# Mutational analysis of a minibinder against a PhyR sigma2 domain-containing protein

## Starting design

The starting design was a 65-residue minibinder that laid its helix and part of its β-sheet against a PhyR sigma2 domain-containing protein from Caenispirillum bisanense. All structures and changes in binding were computed, and none was measured.

Target sequence: MLDASALRHHLPRLRRHAYLLTGSRMAADCAVAMAVARLPRDPSRRPQAPSLTAVFRELHAATEQLVCPADDGLPPLHVRLLALPAEQRGLVVLVTVEWVSLDEACAVCDVAPHHGPELLAEGRAALEARYRPGRLSRAL

Starting binder sequence: MKLYVLYEFDGKYYAKDEDNNFYLYDKDGKLVSSAYDPDFIEDILLASLSFAKNGGRPIKVIEVE

A model of the two together, with the target as the first chain:
Amino acid sequence: MLDASALRHHLPRLRRHAYLLTGSRMAADCAVAMAVARLPRDPSRRPQAPSLTAVFRELHAATEQLVCPADDGLPPLHVRLLALPAEQRGLVVLVTVEWVSLDEACAVCDVAPHHGPELLAEGRAALEARYRPGRLSRAL
Amino acid sequence: MKLYVLYEFDGKYYAKDEDNNFYLYDKDGKLVSSAYDPDFIEDILLASLSFAKNGGRPIKVIEVE
Repeated sequence: MLDASALRHHLPRLRRHAYLLTGSRMAADCAVAMAVARLPRDPSRRPQAPSLTAVFRELHAATEQLVCPADDGLPPLHVRLLALPAEQRGLVVLVTVEWVSLDEACAVCDVAPHHGPELLAEGRAALEARYRPGRLSRAL
Repeated sequence: MKLYVLYEFDGKYYAKDEDNNFYLYDKDGKLVSSAYDPDFIEDILLASLSFAKNGGRPIKVIEVE
């Protein structure tokens, strides 16, 4: 019997990650459910912080299997994120948003570690070329 | 809990906790958003890119209830 309590604590983070990768709320929810179902069911292996690399690897694999159109009306930066090559998109989200190390992010995305720095920099540059620091999409 | 402030604008700030949940607070310190709102997700991307340009350092670290 799996103790799902620790995993439930992290579900919002995983849904956000899958949403960033797919642009679809439906795909994000499905990918999280698929990834959770594929994790080993061993209560002794459910510490407060389960292996993020294993969880993210299953989540990335699940998002690749789903065929869902992105939601309508996505904001411009998210649209640009989805237009990146998949390896760059994965590295940007894992390293820049999730603060996963570049080496671990490369392992999740099946990127050779020596290519990681250039791919990450290219992905960030593509996103940054079209936004202005200090401007946010929502007026506060 | 401990919050790491990634970005401030006009007294409002975007922060994340130790579990990497994201929060938006207004200038009165009131929580505005922390969910699957497409506009909030866009702001998370902007704040995260700004944080990376700032050398990966939080603007400040604060303690909240």

Binder helix residues I41, L45 and L49 covered a largely nonpolar surface that included target L20, L77 and L127. On the sheet, binder K16 and N20 hydrogen-bonded to the backbone of target V97, while binder L6 and F51 met target W99. Each step mutated the best design so far, termed the template, and was compared with it.

## D19Y/E42I

D19Y/E42I was predicted to leave binding about unchanged. Binder position 19, in a loop, remained peripheral. In the helix, isoleucine gave up the glutamate's hydrogen bonds to the backbone of target L77 and H78 but lay against both residues, so nonpolar contact may have offset the loss. The template was kept.

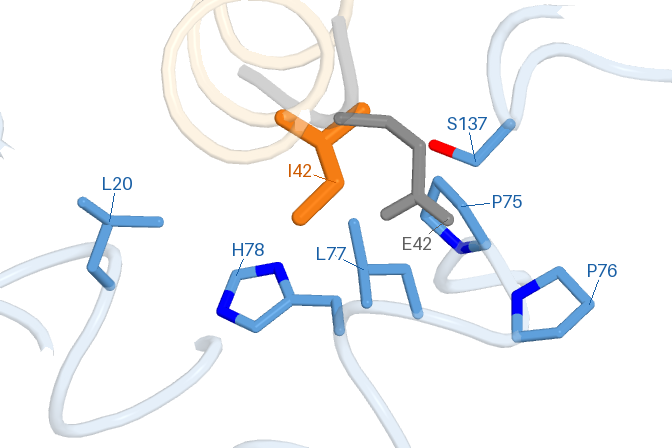
E42I near target P75, L77 and H78, with the old side chain gray, the new one orange and target residues blue. These views use one predicted model apiece and draw its polar contacts as dashes; the description keeps to bonds found in a majority of the models.

## Y36F/L49F

Were the binder to carry Y36F/L49F, the expected result would be weaker binding. Loop residue F36 retained the tyrosine's contacts with target R15 and Y19. In the helix, F49 left target L77 and Y131 for V92, T96 and R124, suggesting that the larger ring sat differently from leucine. Neither mutation was isolated, and both were discarded.

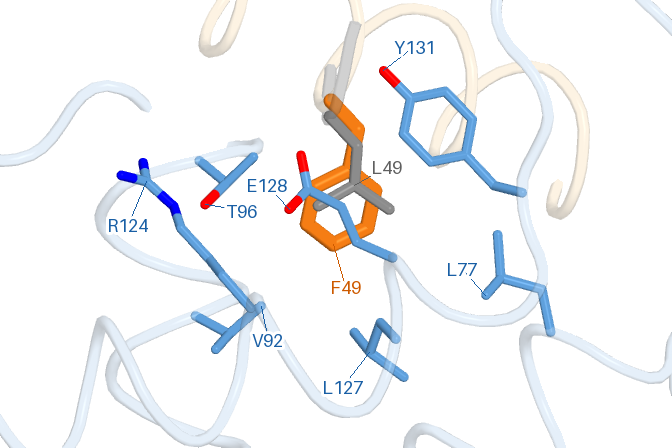
L49F among target L77, V92, T96, R124 and L127.

## F9A/L46I

Bearing F9A/L46I, the binder was predicted to bind more strongly. Alanine removed the first strand's contact with target G134, and helix residue I46 only grazed target L77, whereas leucine had engaged both L77 and Y131. These losses did not explain the gain, although new contacts elsewhere, including binder I41 with target H78, suggested a slight reseating. This design became the template.

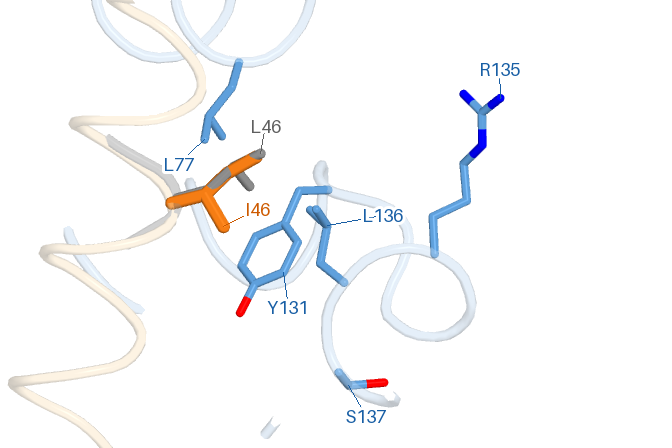
L46I beside target L77 and Y131.

## E42I/A52S

The next change was E42I/A52S, and the computed outcome was a decline in binding. I42 again exchanged backbone hydrogen bonding for contact with target H78, while helix residue S52 bonded to target R124. Elsewhere, binder K16 lost its bond to target V97 and binder L6 left target W99, which may have outweighed the additions. The pair was dropped.

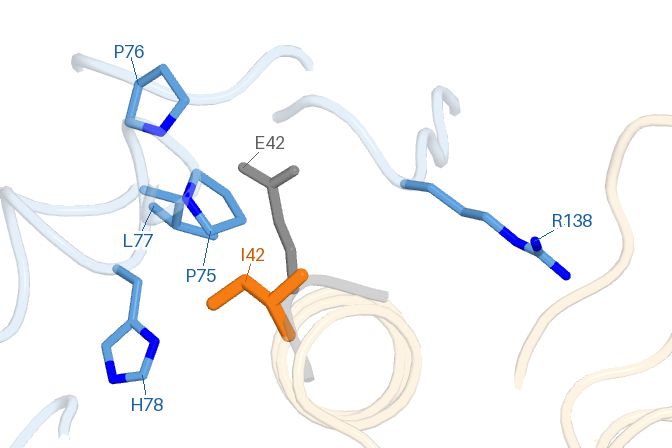
E42I beside target P75, L77 and H78.

## S50A/F51P

S50A/F51P was predicted to weaken binding sharply. Binder position 50 stayed at the margin of target Y131, but proline abolished the contact between position 51 and target W99. Proline also lacks the amide hydrogen that a helix needs, making it the likelier cause. The template stood.

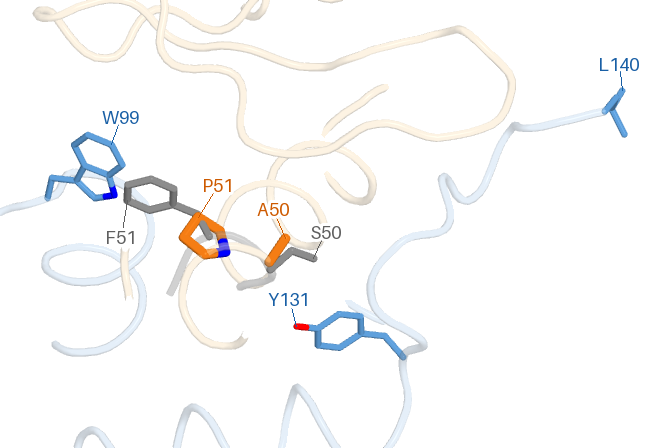
S50A/F51P with target W99 and Y131.

## Y36W/E42R

With Y36W/E42R, a loss of binding would be expected. The binder's tryptophan kept target R15 and Y19 and gained a backbone hydrogen bond to target R25, but lost P12 and R16. R42 retained only target P75, consistent with a basic side chain being unable to accept a backbone hydrogen bond at L77. Neither was retained.

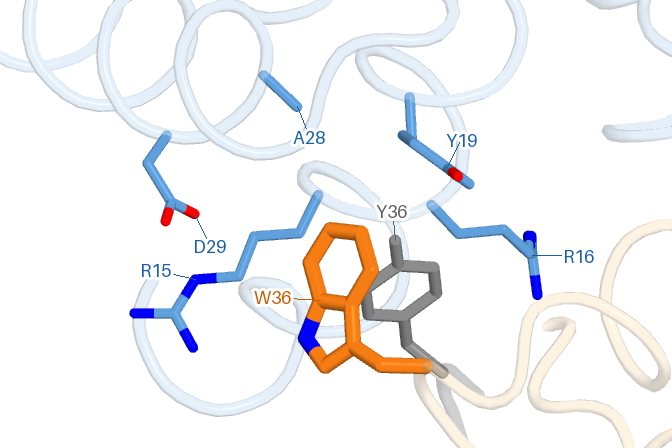
Y36W near target R15, R16 and Y19, with the old binder superposed on the new pose.

## I46Q

Carrying I46Q, the binder had lower predicted affinity. Glutamine reached target L77 and Y131 more fully than isoleucine, yet binder Y36 lost target R15 and Y19, and binder I41 lost target H78. As with the original leucine, more contact at position 46 accompanied a less favorable design, perhaps because it shifted the binder. I46 was kept.

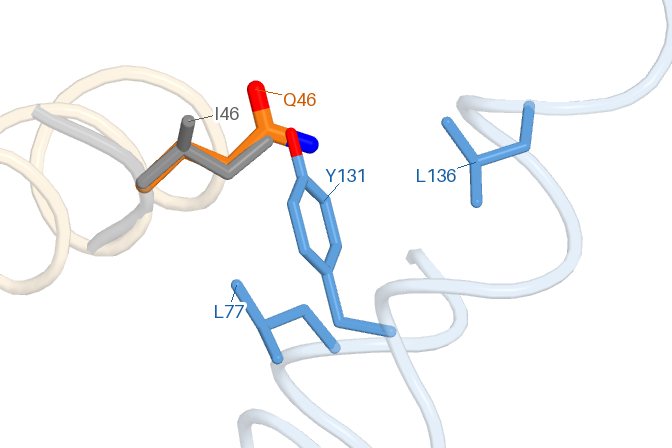
I46Q beside target L77 and Y131.

## A35K/F51L

A35K/F51L was introduced next, and predicted binding fell steeply. Loop residue K35 lost alanine's faint contact with target P12 and added positive charge near an arginine-rich target helix. L51 still touched target W99, but binder L6 no longer did, and the bond from binder K16 to target V97 disappeared. Either mutation could have contributed, and both were rejected.

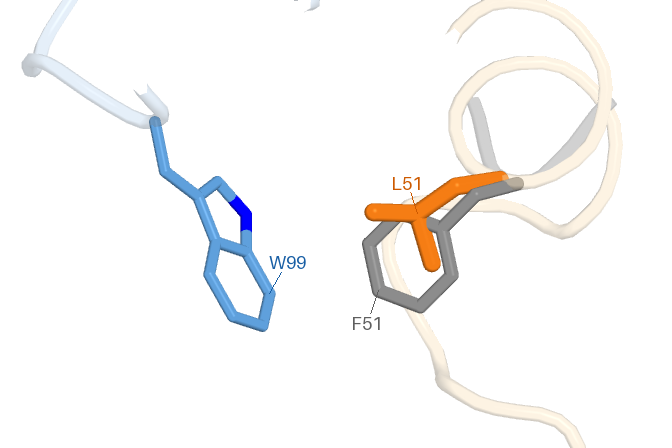
F51L against target W99.

## S50E

S50E was predicted to have little effect on binding. The glutamate extended from the binder helix to hydrogen-bond with target Y131 and touch P133, where serine had hardly reached. Such a bond at the interface edge may only repay the cost of displacing water. The template was unchanged.

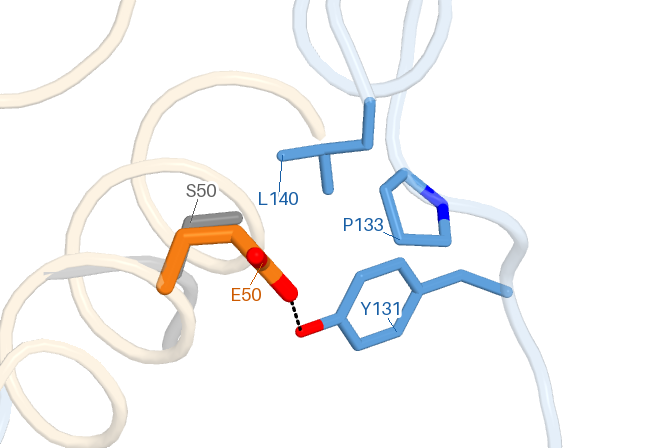
S50E with target Y131 and P133.

## A9L/Y36V

If the binder took on A9L/Y36V, its modelled binding would weaken. L9 gave the first strand a contact with target L136. However, V36 reached only target P12, losing the R15, R16 and Y19 contacts of the tyrosine. The short side chain probably covered this helix face too poorly, and the pair was set aside.

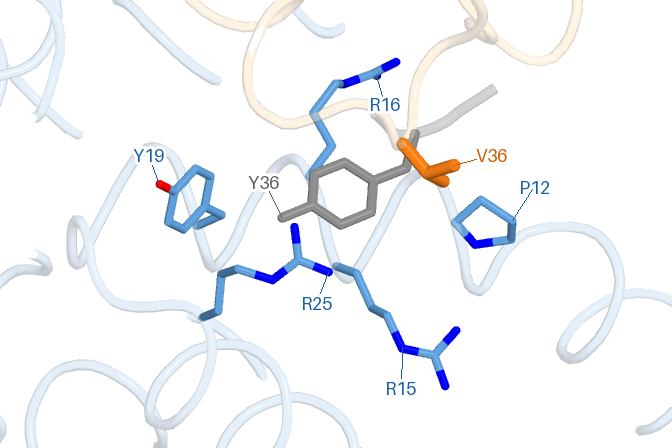
Y36V facing target P12, R15, R16 and Y19.

## F51Y

With F51Y, the binder was predicted to bind about as strongly as before. Tyrosine preserved the contact with target W99, suggesting that the aromatic ring mattered and the hydroxyl was merely tolerated. New contacts between binder Y7 and target G134 and R135 brought no evident benefit. F51 remained in the template.

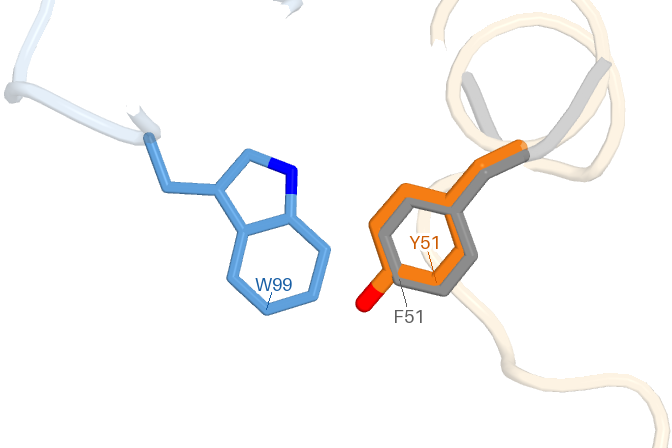
F51Y against target W99.

## E42K/S48D

The binder then received E42K/S48D, and computed binding declined. Like arginine, K42 lost target L77 and kept only P75. Helix residue D48 stayed against target T96 and V97 and gained a hydrogen bond to W99, but a carboxylate may be costly to bury there. The two effects could not be separated, and neither mutation was kept.

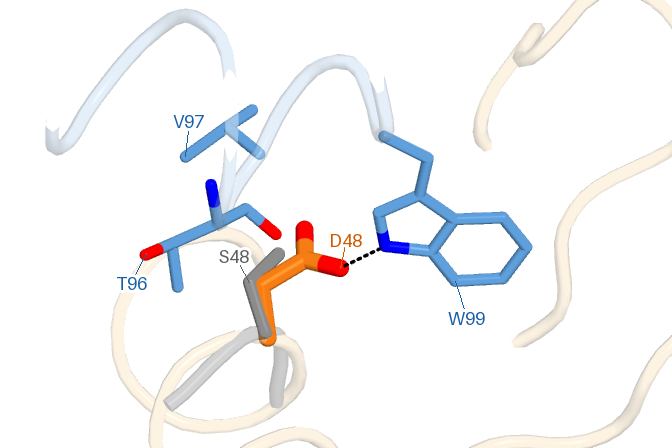
S48D with target T96, V97 and W99.

## Y7R/N20S

Y7R/N20S was predicted to strengthen binding. R7, in the first strand, gave up target L136 and only brushed Y131. In the third strand, S20 lost asparagine's bonds to the backbone of target V97 and E98, but its side chain bridged target R16 and E98. Binder Y4 also joined target W99. The compact serine may have allowed a closer fit, though its contribution was not isolated. Both mutations entered the template.

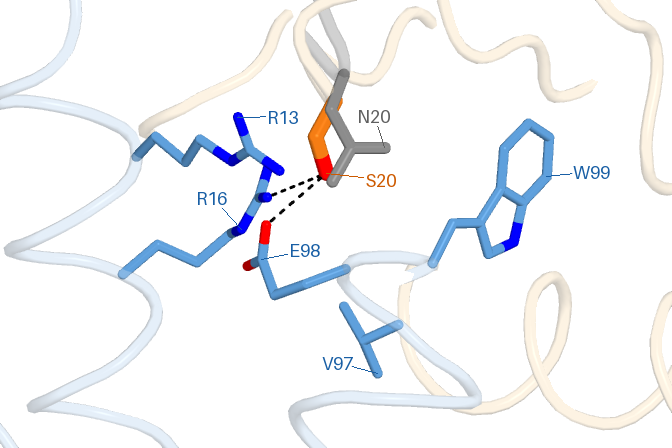
N20S among target R13, R16, V97 and E98.

## Y36D/F51L

Adding Y36D/F51L would, by prediction, reduce binding. Aspartate lost the tyrosine's contact with target P12 and found no lasting partner, despite the nearby arginines. L51 still met target W99, though without an aromatic face. Losing either ring could have accounted for the decline, and the template was retained.

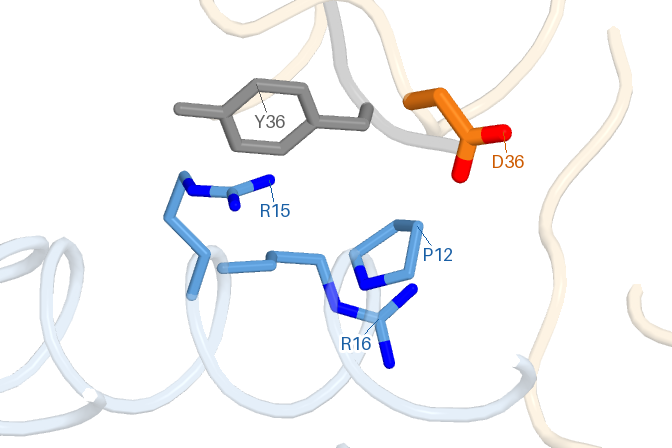
Y36D near target P12, R15 and R16.

## S20E

Bearing S20E, the binder was predicted to bind far less strongly. Glutamate touched target W99 but lost serine's side-chain bonds to target R16 and E98, and binder Y4 was parted from W99. A longer, negatively charged side chain beside target E98 probably caused both crowding and repulsion. The mutation was discarded.

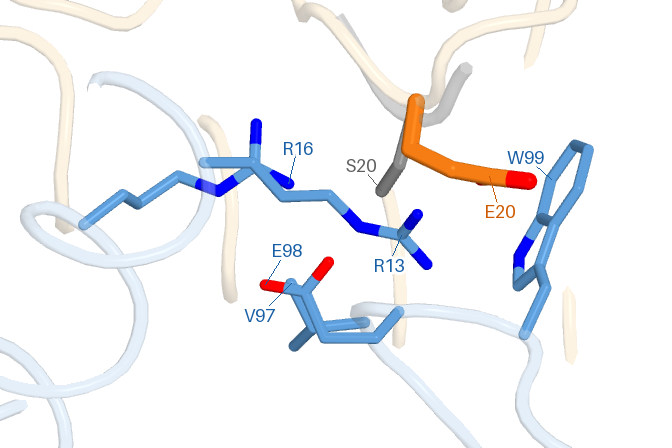
S20E among target R13, R16, E98 and W99.

## S20M

The same position was changed by S20M, with a predicted decline in binding. Methionine likewise reached target W99 and forfeited the side-chain bonds to target R16 and E98. The penalty was smaller than for glutamate, consistent with a shared cost of size and lost bonds, to which negative charge added. S20 was kept.

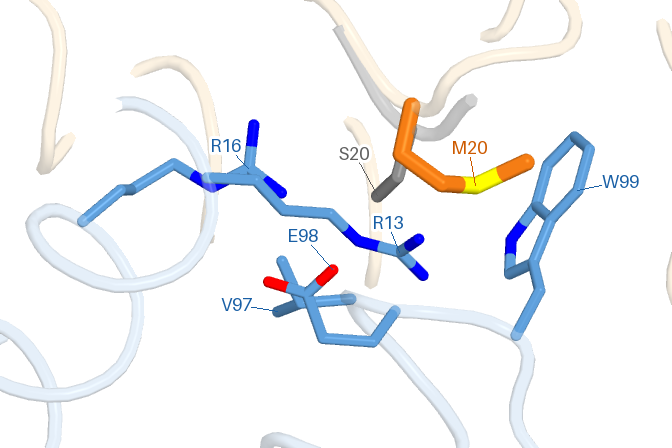
S20M among target R13, R16, E98 and W99.

## G29K

G29K was predicted to improve binding. Neither glycine nor lysine at this fourth-strand position made a persistent contact with the target, so any effect was presumably indirect. The nearby binder loop shifted: A35 settled against target R15 and R16, and Y36 moved from target P12 to Y19. The contacts did not show why. This design became the template.

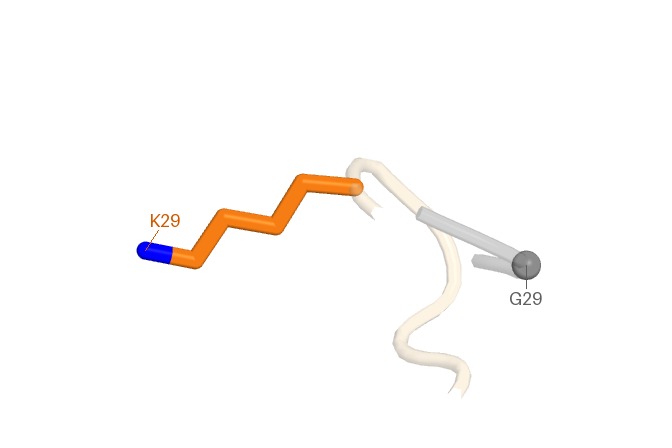
G29K, with the old binder superposed on the new pose and no target residue close enough to be drawn.

## K16V

Were K16V made, a large loss of binding would be expected. Valine, in the second strand, still touched target W99 but could not replace lysine's hydrogen bond to the backbone of target V97. Binder S20 switched its bond from target E98 to that backbone, and binder Y4 left W99. Lysine thus appeared to organize this region, and it was retained.

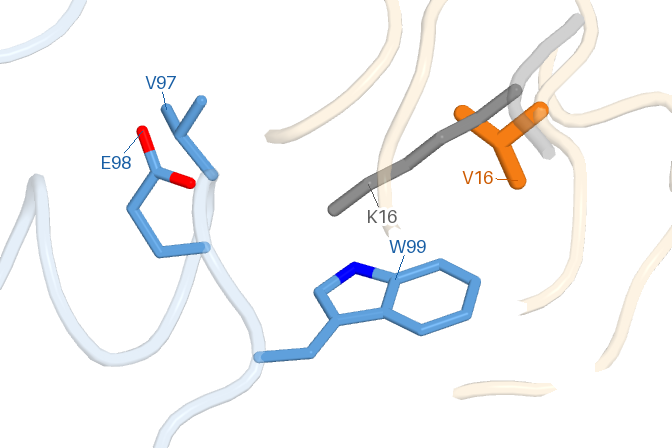
K16V with target V97, E98 and W99.

## Y36D/S50E

With Y36D/S50E, the binder showed weaker predicted binding. In the template, Y36 lay against target Y19 and R25 and hydrogen-bonded to D29; aspartate merely skimmed target P12. E50 again bonded to target Y131. Because S50E alone had been neutral on an earlier template, Y36D was the more probable cause. The pair was not adopted.

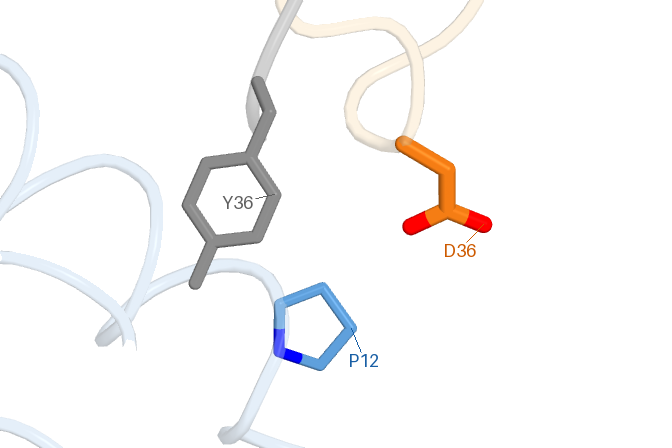
Y36D near target P12, with the old binder superposed on the new pose.

## Final design and target preferences

The best design combined Y7R, F9A, N20S, G29K and L46I. Its predicted binding was far better than that of the starting design, and its interface was modelled with confidence.

Final binder sequence: MKLYVLREADGKYYAKDEDSNFYLYDKDKKLVSSAYDPDFIEDILIASLSFAKNGGRPIKVIEVE

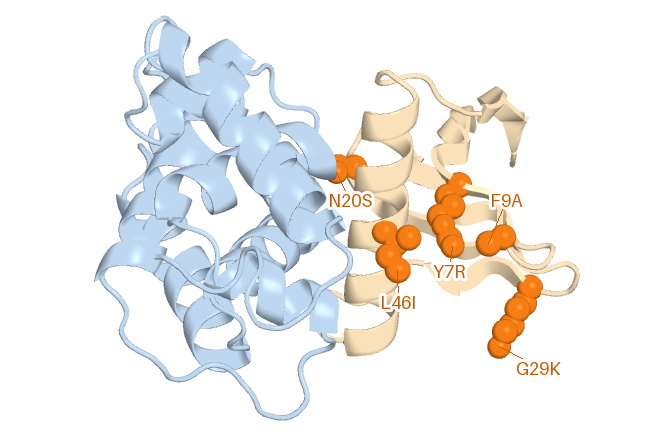
The final complex, with the target pale blue, the binder pale orange and side chains that differ from the start as orange spheres.

The predictions favored a nonpolar helix face, with binder I41 and L45 over target L20, L77 and H78, and L49 against target L127. Around target V97 and W99, they favored a long hydrogen-bond donor at binder position 16 and an aromatic ring at 51, supported by binder Y4 and L6. Position 20 was best served by a small polar residue bridging target R16 and E98. Tyrosine at binder position 36 and glutamate at 42 were never bettered, although their replacements were always paired with other mutations.

The predictions argued against long or acidic residues at binder position 20, valine at 16 and glutamine at 46, and less directly against basic residues at 42 and proline or leucine at 51. Extra contacts from binder positions 9, 46 and 50 toward target Y131 to L136 brought no predicted gain, so preserving the central fit appeared more useful than enlarging the interface.